The target, a DUF6894 domain-containing protein from Methylobacteriaceae: MPHYFFDVHDGVQILDDVGQPFPDIATAKVEAMRIAAGFVCRPSHADEGGAVVIAIRDAPDSVLATVRLGFVVEC

The starting design, a 74-residue minibinder: KKKKWKLVSISKRASFEGPTTAVFELEFRFRNEDDGDILKIPFTVTFDNLDEDEAEEFLAILAYLLRKNVKKLI

The site combines a target strand, from Leu64 to Glu74, with a largely nonpolar helical face that includes Met33, Ala37 and Val40. The binder pairs its third strand with the target strand and lays its helix against that face.

All structures and binding effects here are computed rather than measured. Each trial makes substitutions in the template, the best binder so far.

## Trial 1: positions 41 and 54

Isoleucine 41, against the target's Phe71, goes to valine, and glutamate 54, salt-bridged to the target's Lys29, goes to arginine. Relative to the template, predicted complex formation seems unaffected. Val41 still meets Phe71, while Arg54 only grazes the target's Ala26, suggesting that the salt bridge is dispensable.

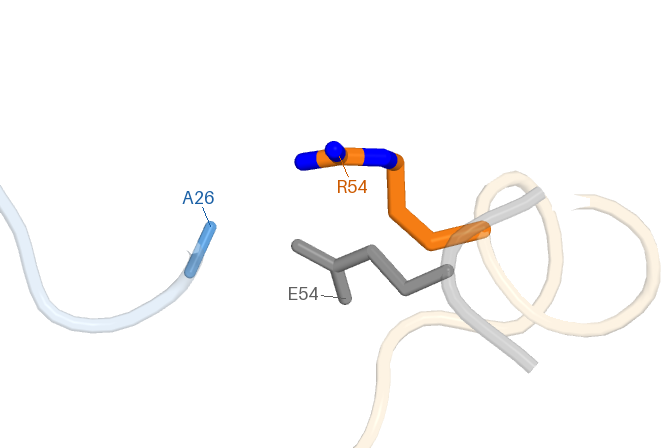
Glutamate 54 to arginine near the target's Ala26, with the old binder laid onto the new pose, the old side chain gray, the new one orange and target residues blue. Only one of the repeated predictions is pictured each time, with dashes for its possible hydrogen bonds; the text counts only contacts that most of the models share.

## Trial 2: position 45

Valine 45 to alanine shortens a side chain resting on the target's Leu69. This seems to diminish predicted affinity greatly. Ala45 hardly reaches the target's Arg68 and Leu69, and the binder's Ile41 leaves Phe71. The missing methyl groups may leave a cavity that unsettles the strand.

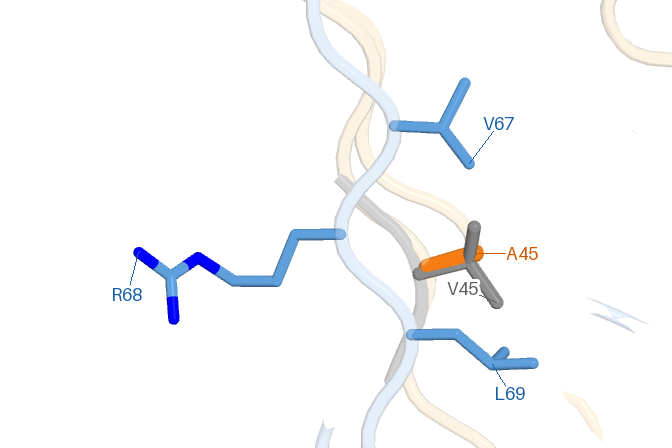
Valine 45 to alanine, with the target's Val67, Arg68 and Leu69.

## Trial 3: position 46

Threonine 46 to glutamate alters a residue whose backbone pairs with the target's Arg68. Under this variant, interaction is expected to be essentially unaffected. Glu46 keeps the pairing and adds a salt bridge to Arg68, which may gain little because water competes for exposed charges.

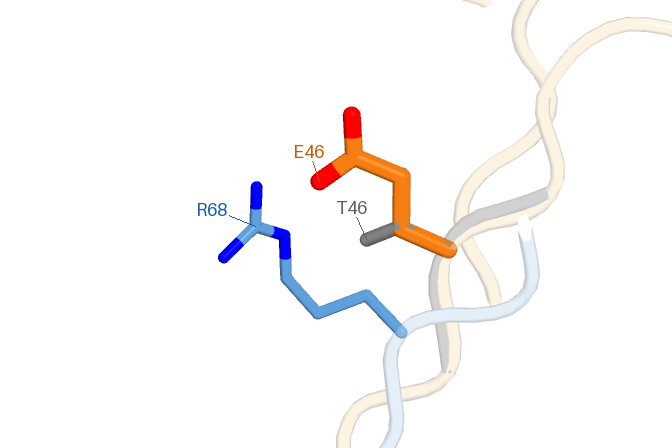
Threonine 46 to glutamate, with the target's Arg68.

## Trial 4: positions 46 and 50

Threonine 46, paired with the target's Arg68, goes to leucine, and leucine 50, against the target's Lys29, goes to histidine. Modelled complex formation stays near the template's level. His50 only brushes Lys29, but Leu46 preserves the backbone hydrogen bond, which requires no particular side chain.

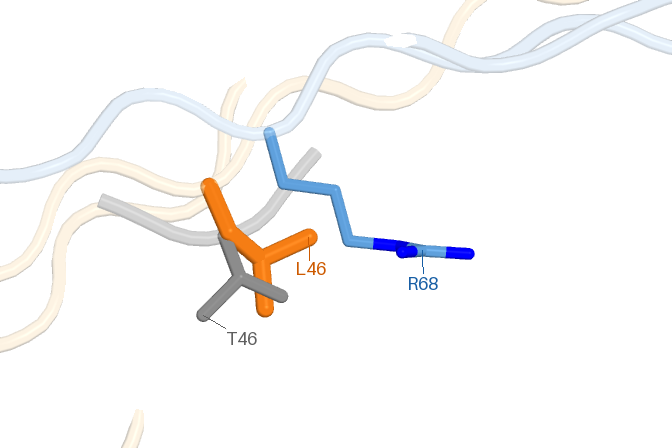
Threonine 46 to leucine, with the target's Arg68.

## Trial 5: positions 40 and 47

Lysine 40, backbone-bonded to the target's Glu74, goes to histidine, and phenylalanine 47, against the target's Val67, goes to lysine. The pair seems to diminish predicted affinity sharply. No reliable bound arrangement emerges. Replacing a ring with a positive charge near the target's Val67 and Lys29 is a plausible cause, though His40 may contribute.

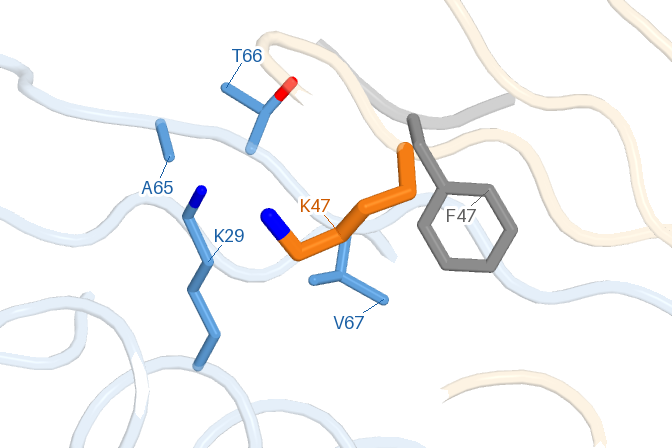
Phenylalanine 47 to lysine, with the target's Lys29, Ala65, Thr66 and Val67.

## Trial 6: positions 39 and 50

Leucine 39 to asparagine and leucine 50 to proline replace side chains touching the target's Cys75 and Lys29, respectively. Interaction is expected to be about as favorable as before. The binder shifts, Asn39 skims the target's Glu74, and Pro50 makes no lasting contact. The binder's Phe47 now reaches the target's Lys29 and Met33, perhaps compensating.

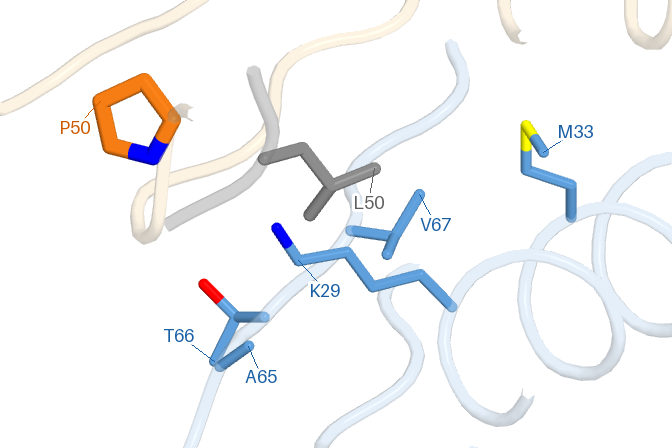
Leucine 50 to proline, with the target's Lys29, Met33, Ala65, Thr66 and Val67.

## Trial 7: positions 40 and 41

Lysine 40, paired with the target's Glu74, goes to threonine, and isoleucine 41, against the target's Phe71, goes to tyrosine. Relative to the template, computed complex formation seems little changed. Thr40 retains the backbone bond and Tyr41 settles on the target's Val73, so this end of the strand appears accommodating.

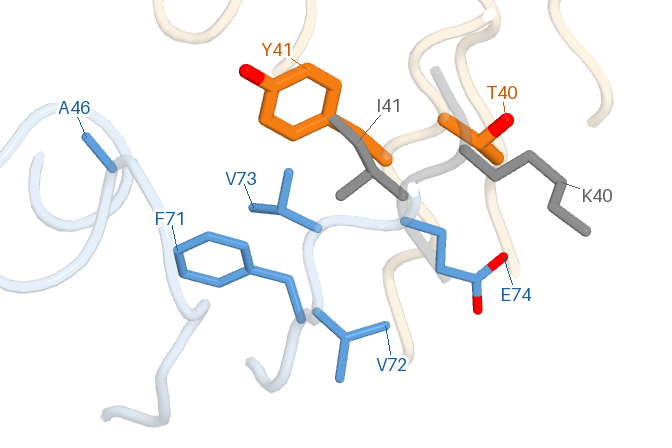
Lysine 40 to threonine and isoleucine 41 to tyrosine, with the target's Ala46, Phe71, Val72, Val73 and Glu74.

## Trial 8: position 62

Leucine 62 to phenylalanine enlarges a helix residue contacting the target's Ala37 and Val40. This seems to enhance predicted affinity, and the variant becomes the template. Phe62 lies instead against the target's Met33 and Val67, probably filling the nonpolar space between target helix and strand more fully. The binder's Val45 loses contact with Leu69, so its importance may lie in supporting the binder's own fold.

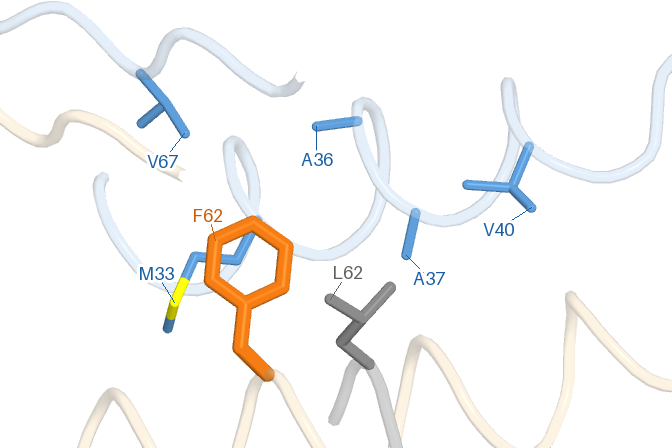
Leucine 62 to phenylalanine, with the target's Met33, Ala36, Ala37, Val40 and Val67.

## Trial 9: positions 46 and 72

Threonine 46, paired with the target's Arg68, goes to aspartate, and lysine 72, against the target's Cys41, goes to valine. Under this variant, modelled interaction is largely unaffected. Both contacts survive, presumably because neither depends on the original side chain's polar group.

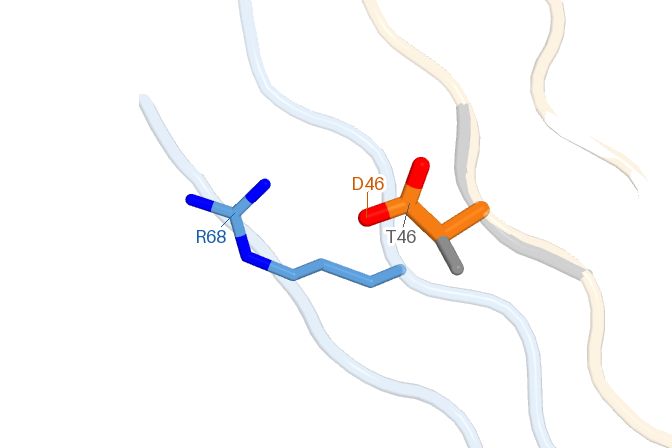
Threonine 46 to aspartate, with the target's Arg68.

## Trial 10: position 44

Threonine 44 to valine removes the hydroxyl from a residue backbone-bonded to the target's Gly70. Predicted complex formation remains close to the template's. Val44 keeps the bond, and its similar branched shape probably suits the strand equally well.

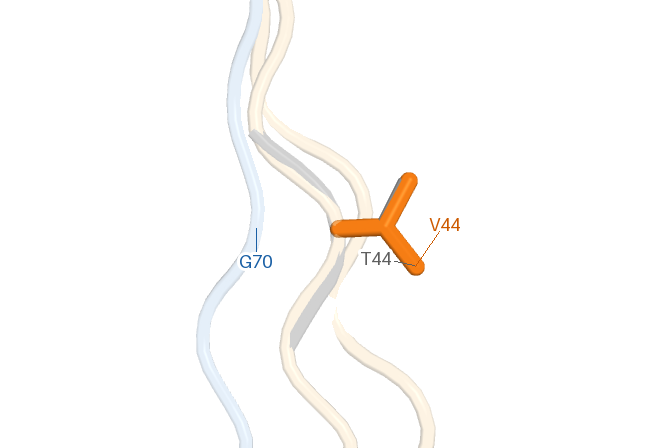
Threonine 44 to valine, with the target's Gly70.

## Trial 11: position 33

Glutamate 33 to lysine reverses a charge in a binder loop that has no persistent target contact. This seems to leave predicted affinity intact. Lys33 also stays clear of the target, which likely explains the indifference.

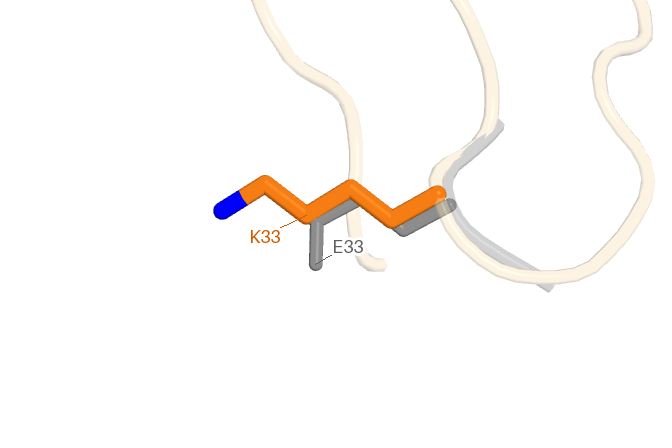
Glutamate 33 to lysine, with no target residue close enough to draw.

## Trial 12: positions 48 and 62

Aspartate 48, which touches the target's Ala65 and hydrogen-bonds to Thr66, goes to proline. Phenylalanine 62, against the target's Met33 and Val67, returns to leucine. Interaction is expected to be strongly disfavored. The complex has no dependable predicted arrangement. Proline lacks a backbone amide hydrogen and may break the strand pairing, compounding the loss of the ring.

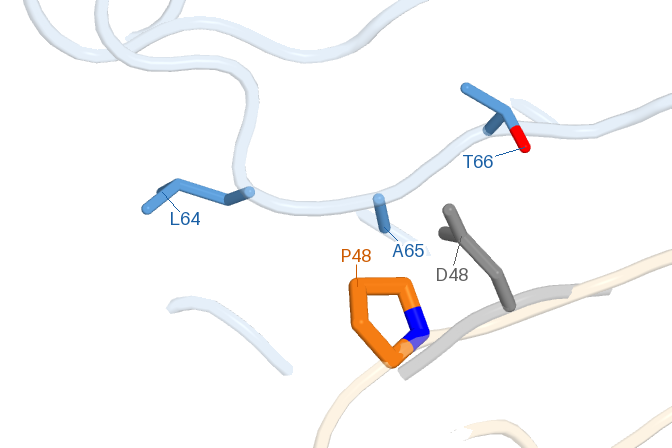
Aspartate 48 to proline, with the target's Leu64, Ala65 and Thr66.

## Trial 13: positions 50 and 62

Leucine 50, now just grazing the target's Lys29, goes to phenylalanine, and phenylalanine 62, against the target's Met33 and Val67, goes to threonine. Relative to the template, the pair seems to disfavor modelled complex formation. Phe50 rests on Lys29, but Thr62 reaches only Met33, and the binder's Pro42 unpairs from the target's Val72. Underfilling at 62 is a likely cause, though it is not isolated.

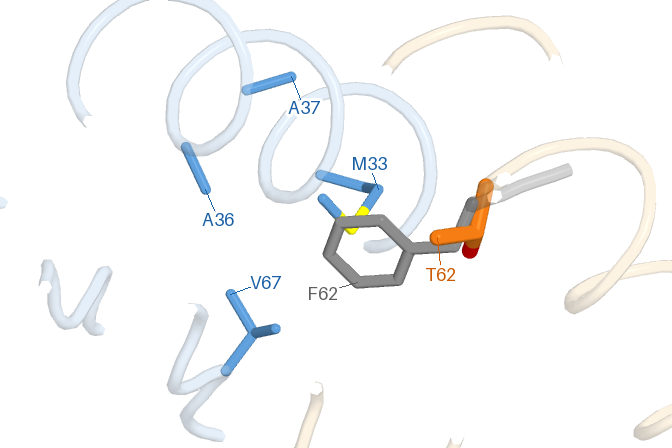
Phenylalanine 62 to threonine, with the target's Met33, Ala36, Ala37 and Val67.

## Trial 14: positions 42 and 48

Proline 42, which pairs with the target's Val72 and touches Glu74, goes to lysine. Aspartate 48, at the target's Ala65 and Thr66, goes to threonine. Together they seem to enhance predicted affinity, and this variant becomes the template.

Lys42 keeps the old contacts and adds a salt bridge to Glu74, while Thr48 maintains the hydrogen bonds to Thr66. The binder's Lys1 also forms a salt bridge with the target's Asp47. Both new residues suit a strand better than their predecessors, which may help, but their contributions cannot be separated.

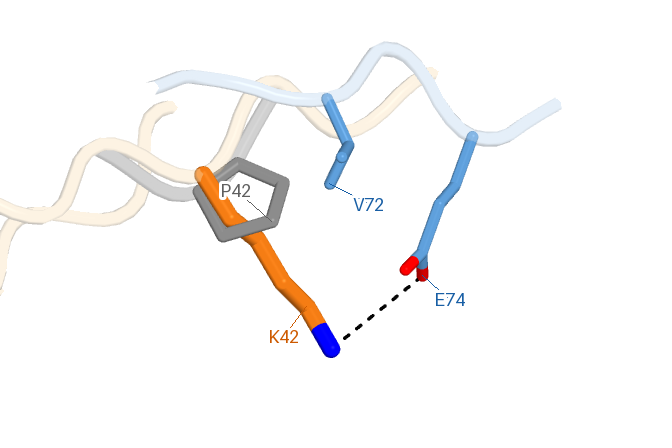
Proline 42 to lysine, with the target's Val72 and Glu74.

## Trial 15: position 44

Threonine 44 to valine, at the backbone bond to the target's Gly70, is tested on the new template. Interaction is expected to be unaffected. The bond persists, while the binder's Lys1 loses its salt bridge to the target's Asp47, suggesting that this bridge contributes little.

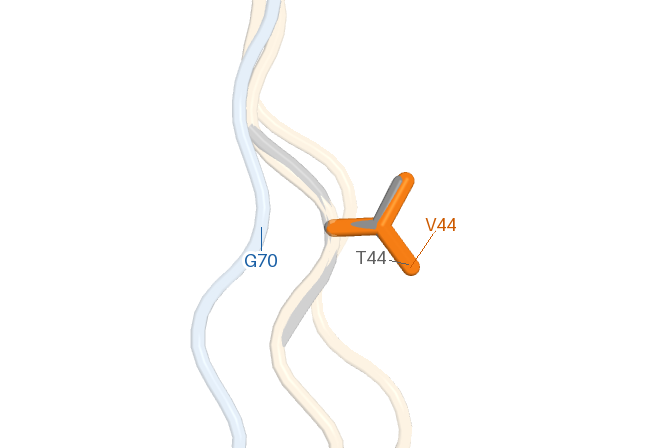
Threonine 44 to valine, with the target's Gly70.

## Trial 16: positions 46 and 62

Threonine 46, paired with the target's Arg68, goes to valine, and phenylalanine 62, against the target's Met33 and Val67, goes to lysine. Compared with the template, computed complex formation seems disfavored. Val46 keeps its pairing, whereas Lys62 touches Met33 but misses Val67. Given the earlier tolerance at 46, a flexible, charged residue in the ring's nonpolar space is the likelier cause.

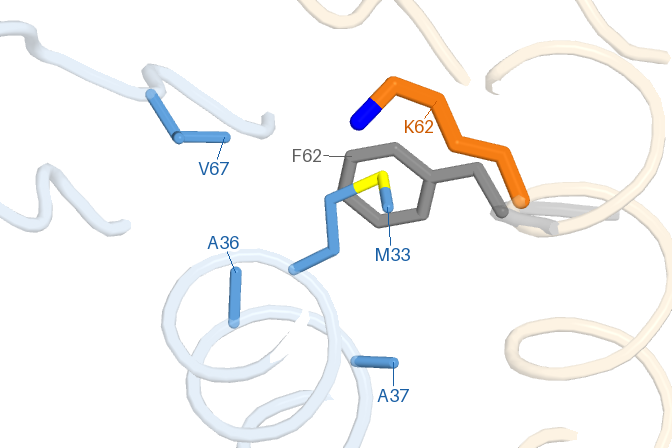
Phenylalanine 62 to lysine, with the target's Met33, Ala36, Ala37 and Val67.

## Trial 17: positions 32 and 44

Asparagine 32, which has no regular target contact, goes to arginine, and threonine 44, paired with the target's Gly70, goes to valine. These substitutions seem to leave predicted affinity intact. Arg32 remains off the interface and Val44 keeps the backbone bond, so little changes where the proteins meet.

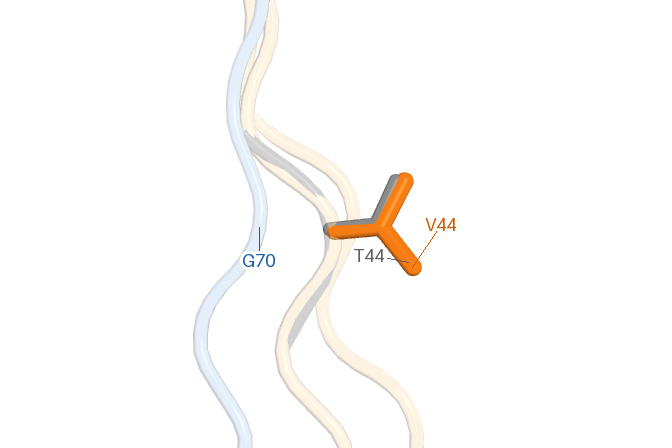
Threonine 44 to valine, with the target's Gly70.

## What the target wants

The best design comes from trial 14 and carries leucine 62 to phenylalanine, proline 42 to lysine and aspartate 48 to threonine. It is predicted to bind far better than the start, with a confidently modelled interface.

Its sequence: KKKKWKLVSISKRASFEGPTTAVFELEFRFRNEDDGDILKIKFTVTFTNLDEDEAEEFLAIFAYLLRKNVKKLI

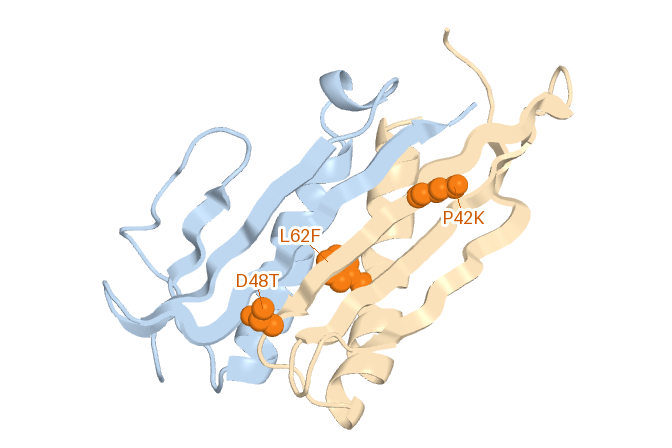
The final complex, with the target pale blue, the binder pale orange and side chains that differ from the start as orange spheres.

The predictions favor continuous backbone pairing of binder positions 40, 42, 44, 46 and 48 with the target's Glu74, Val72, Gly70, Arg68 and Thr66. Strand-compatible residues suit this row, notably Lys42 and Thr48 together, while 44 and 46 accept polar or nonpolar side chains.

They also favor bulky nonpolar packing, with the binder's Phe47 and Phe62 against the target's Met33 and Val67, and Val45 retained. The binder's Phe43 and Phe58 extend this patch, though neither is varied. Binder positions 39, 41, 50, 54 and 72 tolerate the replacements tried in otherwise neutral variants.

The predictions argue against alanine at 45 and, on evidence from paired substitutions, against lysine at 47, proline at 48, and small or charged side chains at 62.